Redesigning a minibinder for a bacterial DUF86 protein

The target was a bacterial DUF86 domain-containing protein: MRRSFLLYLEDILESVNSILNYTGNLSFDELIIDKMRLDAIVRNFEIIGEASGKIPQDIKDKYSFIEWRKISDFRNVLAHEYFGIDYEIMWEIIKNKLPDLQKDTKSILEKEQ

The starting design was an 84-residue minibinder: SSKKERQERAMKPLFASFAQVKAGVDAEEATLSKQLAAAQVKAAGGSGEGKKAVKKLKKQLAKLMRGLIPTQRKYIPILARILQ

Modelled complex:
């Protein structure tokens, strides 16, 4: 049980790393026309949300500086089942939120291992 | 009727309206993507005309994809109100 939350944190970190790698040095316009890359990015946001939802509440309380609810909702914020992806919101999350999440998740893994 | 049924009834014309716009965008995207793939083959073979076509088609495709954002943002707040 407690050891399993480390696996969810590793899933989050791996998915964040994947999104950052897939984005690379692409411009916004280069990214939004690459459907295969966008699909891969969206799937990794889904993995982040799912893994975040499985983190035990006591761990979330210990690391409350992370907005766990917002992280679990990334997919819902940027994508609607009927309206598709808002690419500008996705771009904002990638550029302005994921680097901090990468740093914070890595730090938690170092502390809890 | 239940709250869920009332929400679905209110959402139906909204989704139908968006679906019509989305279908038009998807059809144009498919056409441009096919043309882009063909131009990329020519550009990889060294064609200057292929390289120019790649640049033009990428700009057209990006414009098309950007154009969907205002439509999405029109409907997202309306959906949020229905689901409250």
């Amino acid at each position: 049980m407690r050891r399993s939350f480390l696996l969810y944190l590793e899933d989050i970190l791996e998915s964040v790393n994947s999104i950052l790698n897939y984005t690379g040095n692409l411009s916004f316009d280069e990214l939004i026309i690459d459907k295969m890359r966008l699909d891969a990015i969206v799937r990794n946001f889904e993995i982040i949300g799912e893994a975040s939802g499985k983190i035990p509440q006591d761990i979330k309380d210990k690391y409350s500086f992370i907005e766990w609810r917002k992280i679990s909702d990334f997919r819902n914020v940027l994508a609607h089942e009927y309206f598709g992806i808002d690419y500008e919101i996705m771009w904002e999350i990638i550029k302005n939120k994921l680097p901090d999440l990468q740093k914070d998740t890595k730090s938690i893994l170092e502390k809890e291992q | 009727s239940s709250k869920k049924e009332r929400q679905e009834r209110a959402m139906k014309p909204l989704f139908a309206s968006f679906a019509q716009v989305k279908a038009g965008v998807d059809a144009e995207e498919a056409t441009l993507s096919k043309q882009l793939a063909a131009a990329q083959v020519k550009a990889a073979g060294g064609s200057g005309e292929g390289k120019k076509a790649v640049k033009k088609l990428k700009k057209q495709l990006a414009k098309l994809m950007r154009g969907l954002i205002p439509t999405q943002r029109k409907y997202i707040p309306i959906l949020a109100r229905i689901l409250q």

Every structure and binding outcome described here was predicted by computation, not measured.

Given K58->Q + A62->I + M65->K, all in the binder's second helix, predicted binding stayed about level. Q58 rested against the target's I33 as the lysine had, and the larger I62 reached that residue too while staying against the target's D29. K65 kept methionine's contact with the target's I32 and added hydrogen bonds to that residue's backbone and to the target's Y87. The added contacts brought no evident benefit, so the starting sequence remained the working design.

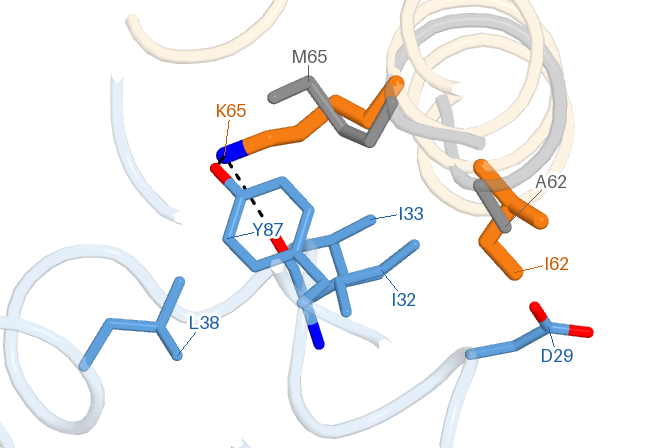
M65->K and A62->I near the target's D29, I32, I33 and Y87, with old side chains in gray, new ones in orange and target residues in blue. In every panel, a dashed line is a polar contact in that particular model; the text counts only contacts that most of the models share.

The R81->Q variant was predicted to bind more strongly. Neither arginine nor glutamine at this position, late in the second helix, made lasting contact with the target, so the contacts did not explain the gain. Q81 was carried into the working design.

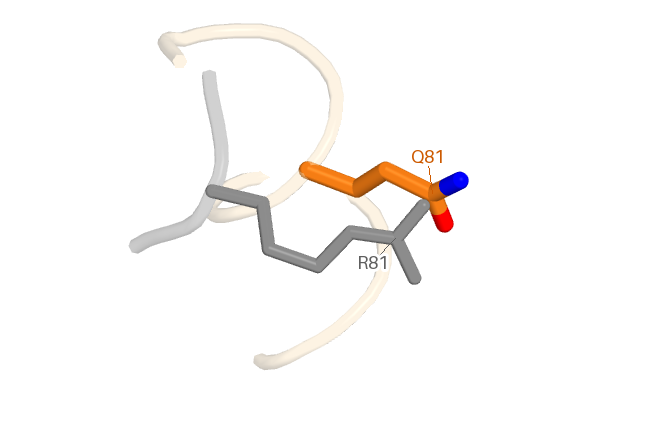
R81->Q, with no target residue close enough to draw.

As for S2->T, the modelled binder held the target about as tightly as the working design. Position 2 lay in a loop at the start of the binder, where neither side chain engaged the target. Serine stayed.

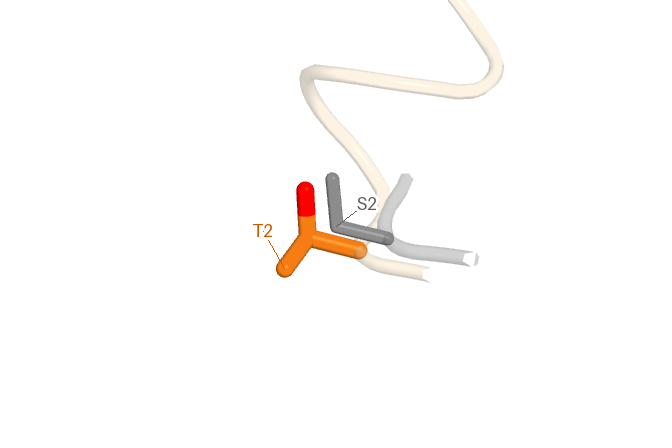
S2->T on the binder, with no target residue near enough to show.

Next came A62->G + R66->G + I69->L, and this binder was computed to bind far more weakly. Beforehand, A62 had touched the target's D29, R66 had lain against the target's F28 and formed a salt bridge with D29, and I69 had met the target's E88. The variant could not be placed reliably, so its contacts were unknown. Glycine offers no side chain and tends to loosen helices, a plausible cause, though the leucine may also have contributed. None of the replacements was kept.

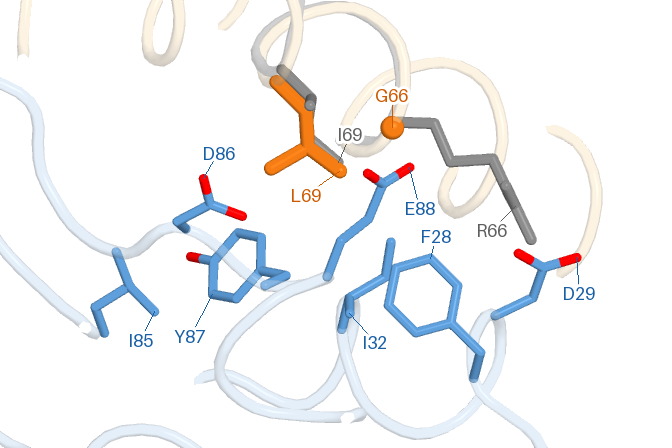
I69->L and R66->G near the target's F28, D29 and E88.

Carrying M65->L + I69->K, the design was expected to be a much weaker binder, and it was set aside. L65 touched the target's I33 as well as I32, and K69 gained a salt bridge with the target's E88. Elsewhere, the binder's L14 lost the target's F83, and its I76 lost the target's H80. A new charge pair may have been poor compensation for removing a hydrophobic side chain at position 69.

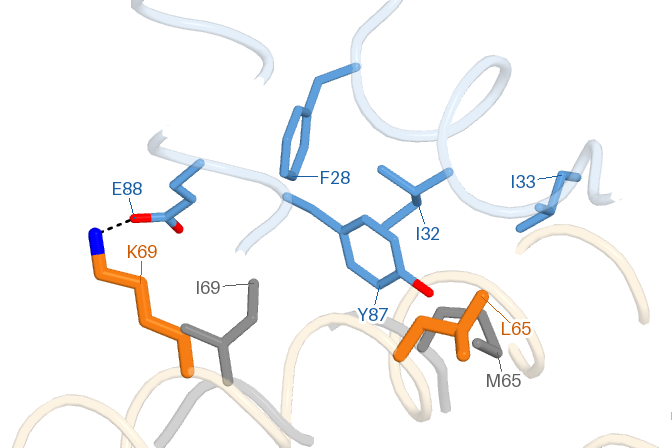
I69->K and M65->L beside the target's I32, I33 and E88.

With G67->A + L68->W + I76->R, predicted binding dropped. Binder positions 67 and 68 had made no stable target contact, and afterward A67 still made none while W68 only grazed the target's F83. R76 traded isoleucine's contact with the target's H80 for a salt bridge to D86, staying against F83. The binder's Q72 gained a hydrogen bond to the target backbone at G84, but its L14, F15 and Y75 all came away from F83. Uncovering that aromatic ring may have been costly. The working design was unchanged.

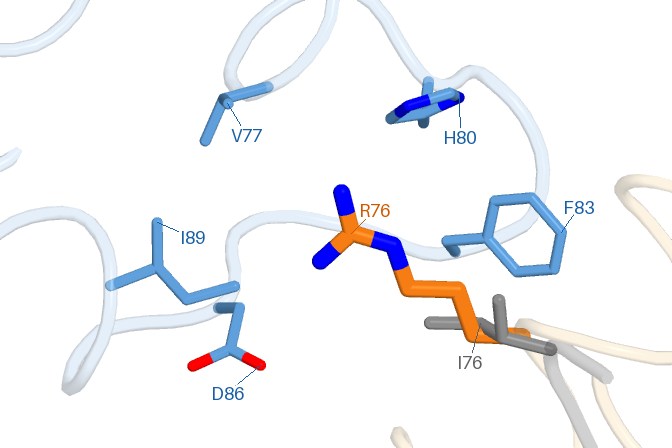
I76->R among the target's H80, F83, D86 and I89.

The K12->A + A23->K + I76->R variant was predicted to bind more strongly and became the working design. Positions 12 and 23, in the binder's first helix, had no steady partner on the target before or after. This time R76 left the target's H80 and F83, forming salt bridges with D86 and E88 and leaning on I89. The binder's M65 gained the target's Y87, and its I69 gained F28, although other contacts lapsed, including the bridge from binder R73 to target D86. Since I76->R had now appeared in both a loss and a gain, its value probably depended on the accompanying replacements.

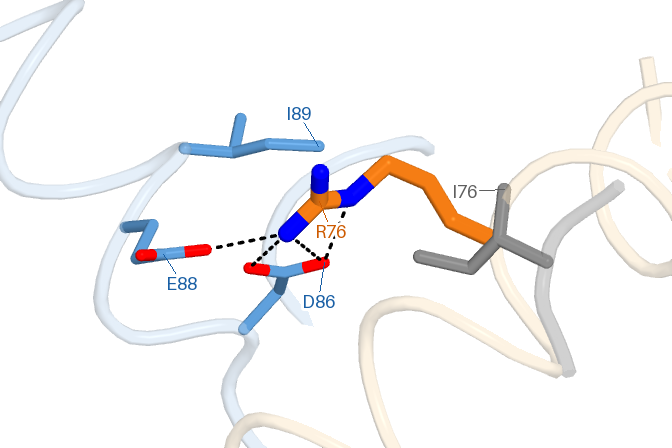
I76->R near the target's D86, E88 and I89, with the old binder laid onto the new pose.

As for K23->A + A62->V + M65->L, the modelled binder held the target more tightly, and all three replacements were kept. Position 23 returned to alanine, still without a target contact. V62 added the target's I33 to alanine's contact with D29, while L65 met the same target residues as methionine had: I32, I33 and Y87. The binder's K22 also reached the target's F83. Branched hydrophobic side chains may have fitted well against the target's isoleucines, but this variant could not assign the credit.

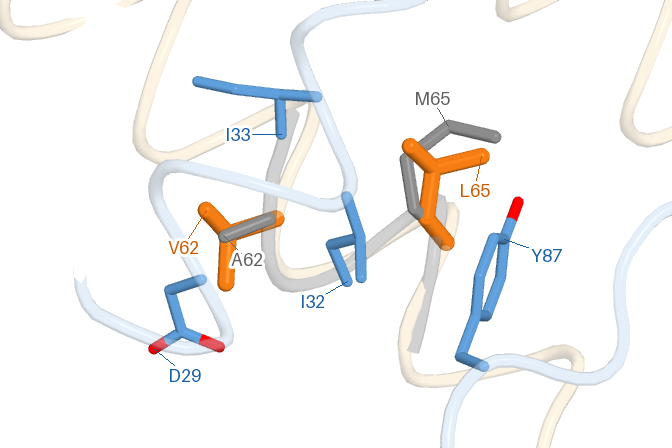
M65->L and A62->V beside the target's D29, I32, I33 and Y87.

When R66->Q + R76->P + Q84->N was evaluated, the binder was computed to bind far more weakly, and no dependable bound arrangement emerged. R66 had paired with the target's D29, and R76 with the target's D86 and E88, whereas Q84 at the binder's tail had no regular partner. Removing positive charges opposite acidic residues could have hurt, as could putting proline into a helix, where it interrupts backbone hydrogen bonding. The variant was discarded.

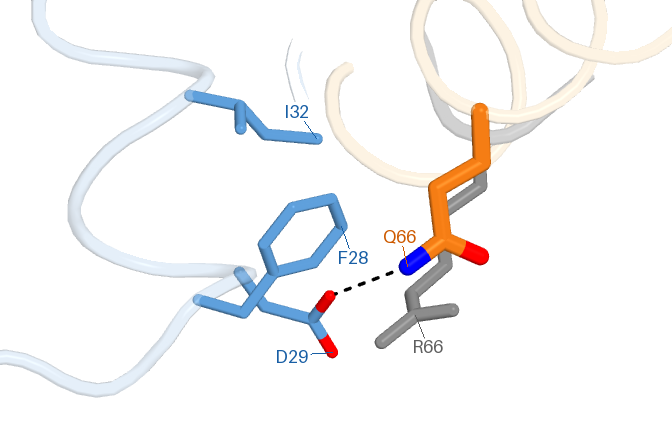
R66->Q near the target's F28, D29 and I32.

Carrying V62->A + R76->I + Q81->R, all returns to starting residues, the design was expected to be a weaker binder and was not kept. A62 no longer reached the target's I33, and I76 went back to the target's H80 and F83, giving up the salt bridges. Some original contacts returned, while the binder's L65 lost the target's Y87 and its I69 lost F28. The variant also undid the earlier gain at position 81, so the visible interface changes need not have been the whole cause.

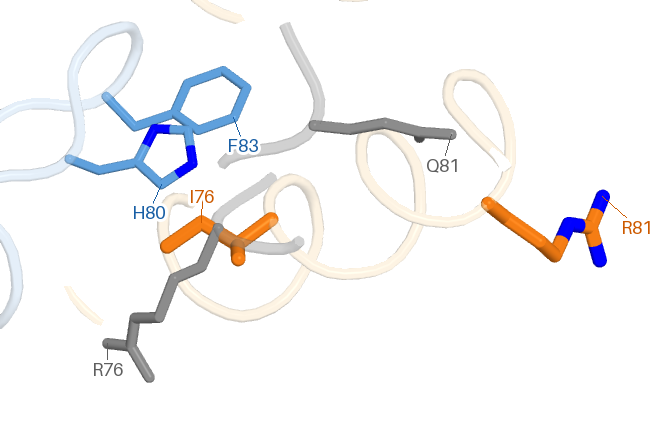
R76->I and Q81->R with the target's H80 and F83, the old binder laid onto the new pose.

Given R76->A + P77->R, predicted binding rose, and both replacements joined the working design. The binder shifted on the target, with the small A76 settling against the target's H80 in place of arginine's salt bridges. R77, like the proline, made no persistent target contact. The binder's R66 gained a salt bridge to the target's E88, and its L14 and Q72 regained their hold on the target's F83, although binder K22 lost F83 and L65 lost the target's Y87. Removing proline may have steadied the second helix, and alanine may have allowed a closer fit, but neither was tested alone.

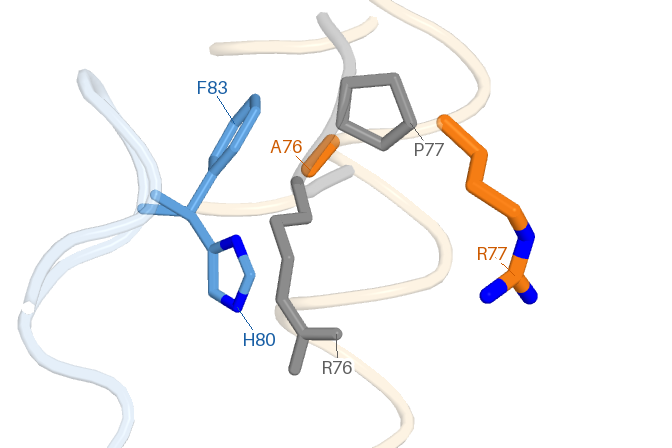
R76->A and P77->R near the target's H80 and F83, with the old binder laid onto the new pose.

The V62->A variant was predicted to bind about as strongly as the working design. Alanine kept the contact with the target's D29 and lost the one with I33. Valine's extra reach therefore seemed to matter little in this setting, though V62 stayed.

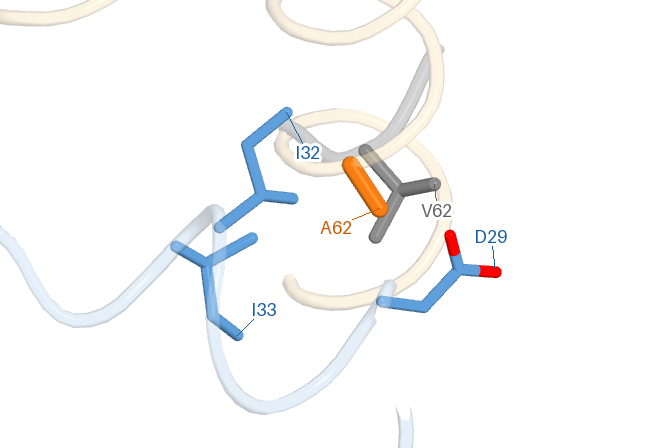
V62->A beside the target's D29, I32 and I33.

As for I69->Q, the modelled binder held the target far more loosely, and isoleucine was retained. Glutamine still lay against the target's E88 and also reached Y87, but the binder's R66 lost its bridge to E88, and its R73 slipped off the target's H80. This lone replacement showed how sensitive position 69 was. A likely reading is that isoleucine supplied a well-shaped nonpolar surface for the carbon stretch of E88 and helped position the neighboring arginines.

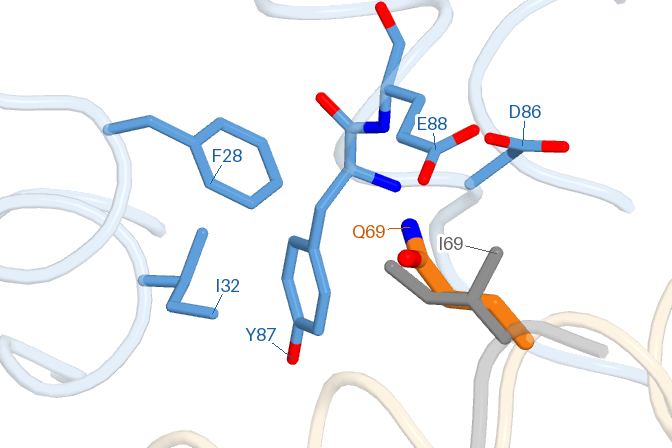
I69->Q among the target's F28, I32, Y87 and E88.

With F15->W + R73->Q + L79->F, the binder was computed to bind more weakly. W15, in the first helix, kept phenylalanine's contacts with the target's Y82 and F83, and F79 touched that same pair plus H80. Q73 replaced arginine's salt bridges to the target's D86 and E88 with hydrogen bonds, and the binder's R66 lost its bridge to E88. Reduced charge pairing was a plausible cause, though the larger rings could also have fitted less well. Nothing was carried forward.

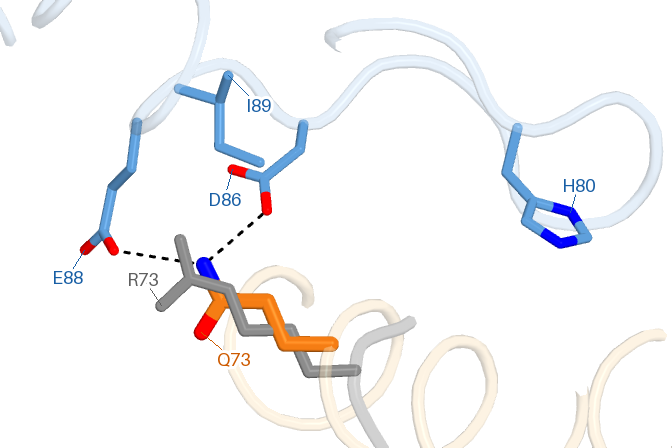
R73->Q near the target's H80, D86 and E88.

Carrying S2->T + Q40->E + T71->I, the design was expected to bind much like the working design, which stayed as it was. These positions lay in the binder's opening loop, first helix and second helix, respectively. None engaged the target consistently before or after, in keeping with the level result.

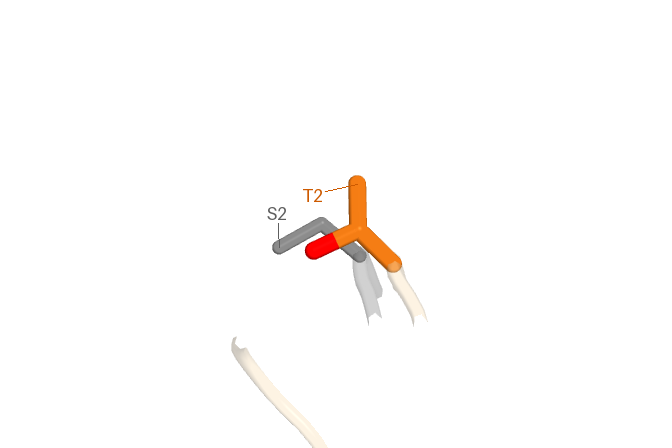
S2->T, with no target residue within drawing range.

Given I69->H + A76->M, predicted binding fell sharply. H69 stayed against the target's E88 and added a hydrogen bond to it, while M76 reached the target's F83 as well as H80. However, the binder's R66 and R73 both lost their salt bridges to E88. The pattern resembled that of I69->Q and pointed toward the missing isoleucine, although the bulkier methionine may have shared the blame. Both replacements were dropped.

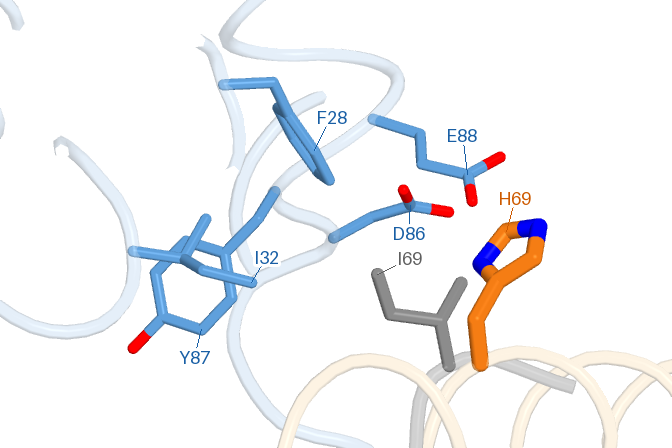
I69->H among the target's F28, D86, Y87 and E88.

The L65->M + Q72->S + R73->A variant was predicted to bind much less strongly and was not adopted. M65 kept the target's I32 but lost I33. Q72 had hydrogen-bonded to the target backbone at F83 and I85, and the shorter serine reached only F83. A73 merely brushed the target's H80 and could not form arginine's bridges to D86 and E88, while the binder's R66 also let go of E88. Thinning this polar network probably contributed, but the replacements' effects could not be separated.

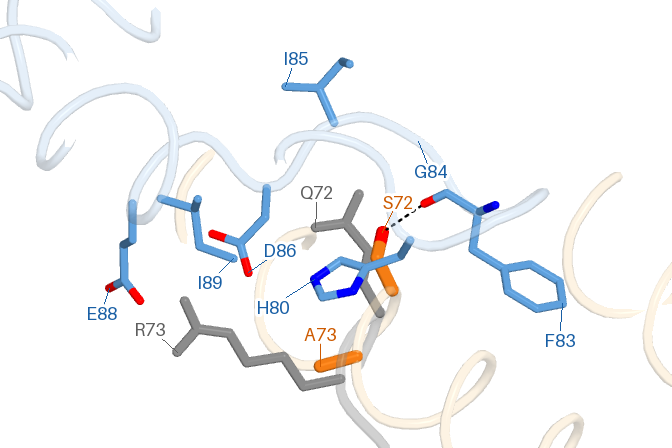
Q72->S and R73->A near the target's H80, F83, I85, D86 and E88.

The best design overall was the one reached with R76->A + P77->R. It differed from the start by K12->A + A62->V + M65->L + I76->A + P77->R + R81->Q and was predicted to bind far more strongly, with a confidently modelled interface.

Its sequence was: SSKKERQERAMAPLFASFAQVKAGVDAEEATLSKQLAAAQVKAAGGSGEGKKAVKKLKKQLVKLLRGLIPTQRKYARILAQILQ

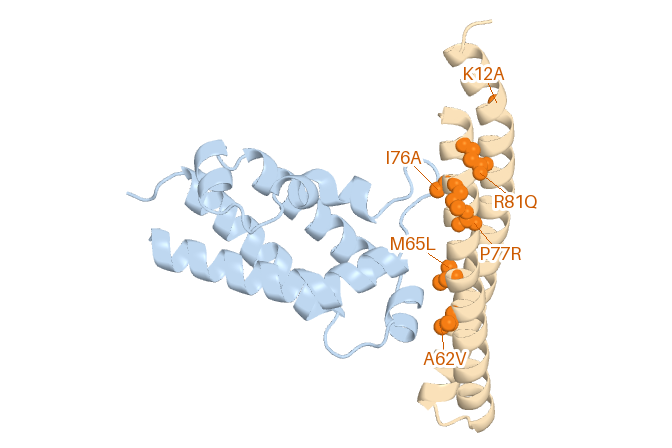
The whole final complex, with the target in pale blue, the binder in pale orange and side chains that differ from the start as orange spheres.

Against this target, the predictions favored hydrophobic cover for two patches. The binder's L14, F15, F18, Y75 and L79 surrounded the target's F83, with F15 and L79 also meeting Y82. The binder's K58, L61, V62 and L65 covered the target's I32 and I33 patch, where alanine served about as well as valine at position 62.

Between those patches, the predictions favored isoleucine at binder position 69, arginines at 66 and 73 to pair with the target's D29, D86 and E88, and a glutamine at 72 long enough to reach the target backbone at F83 and I85. Farther along the binder, they favored a small alanine at 76 together with arginine in place of proline at 77, and glutamine at 81 for reasons the contacts did not reveal.

The clearest thing to avoid was replacing the binder's I69, since every variant that did so was predicted to bind far more weakly, even when it gained a hydrogen bond or salt bridge. Combinations that removed R66 or R73, shortened Q72, or put glycine or proline into the binder's second helix were also disfavored.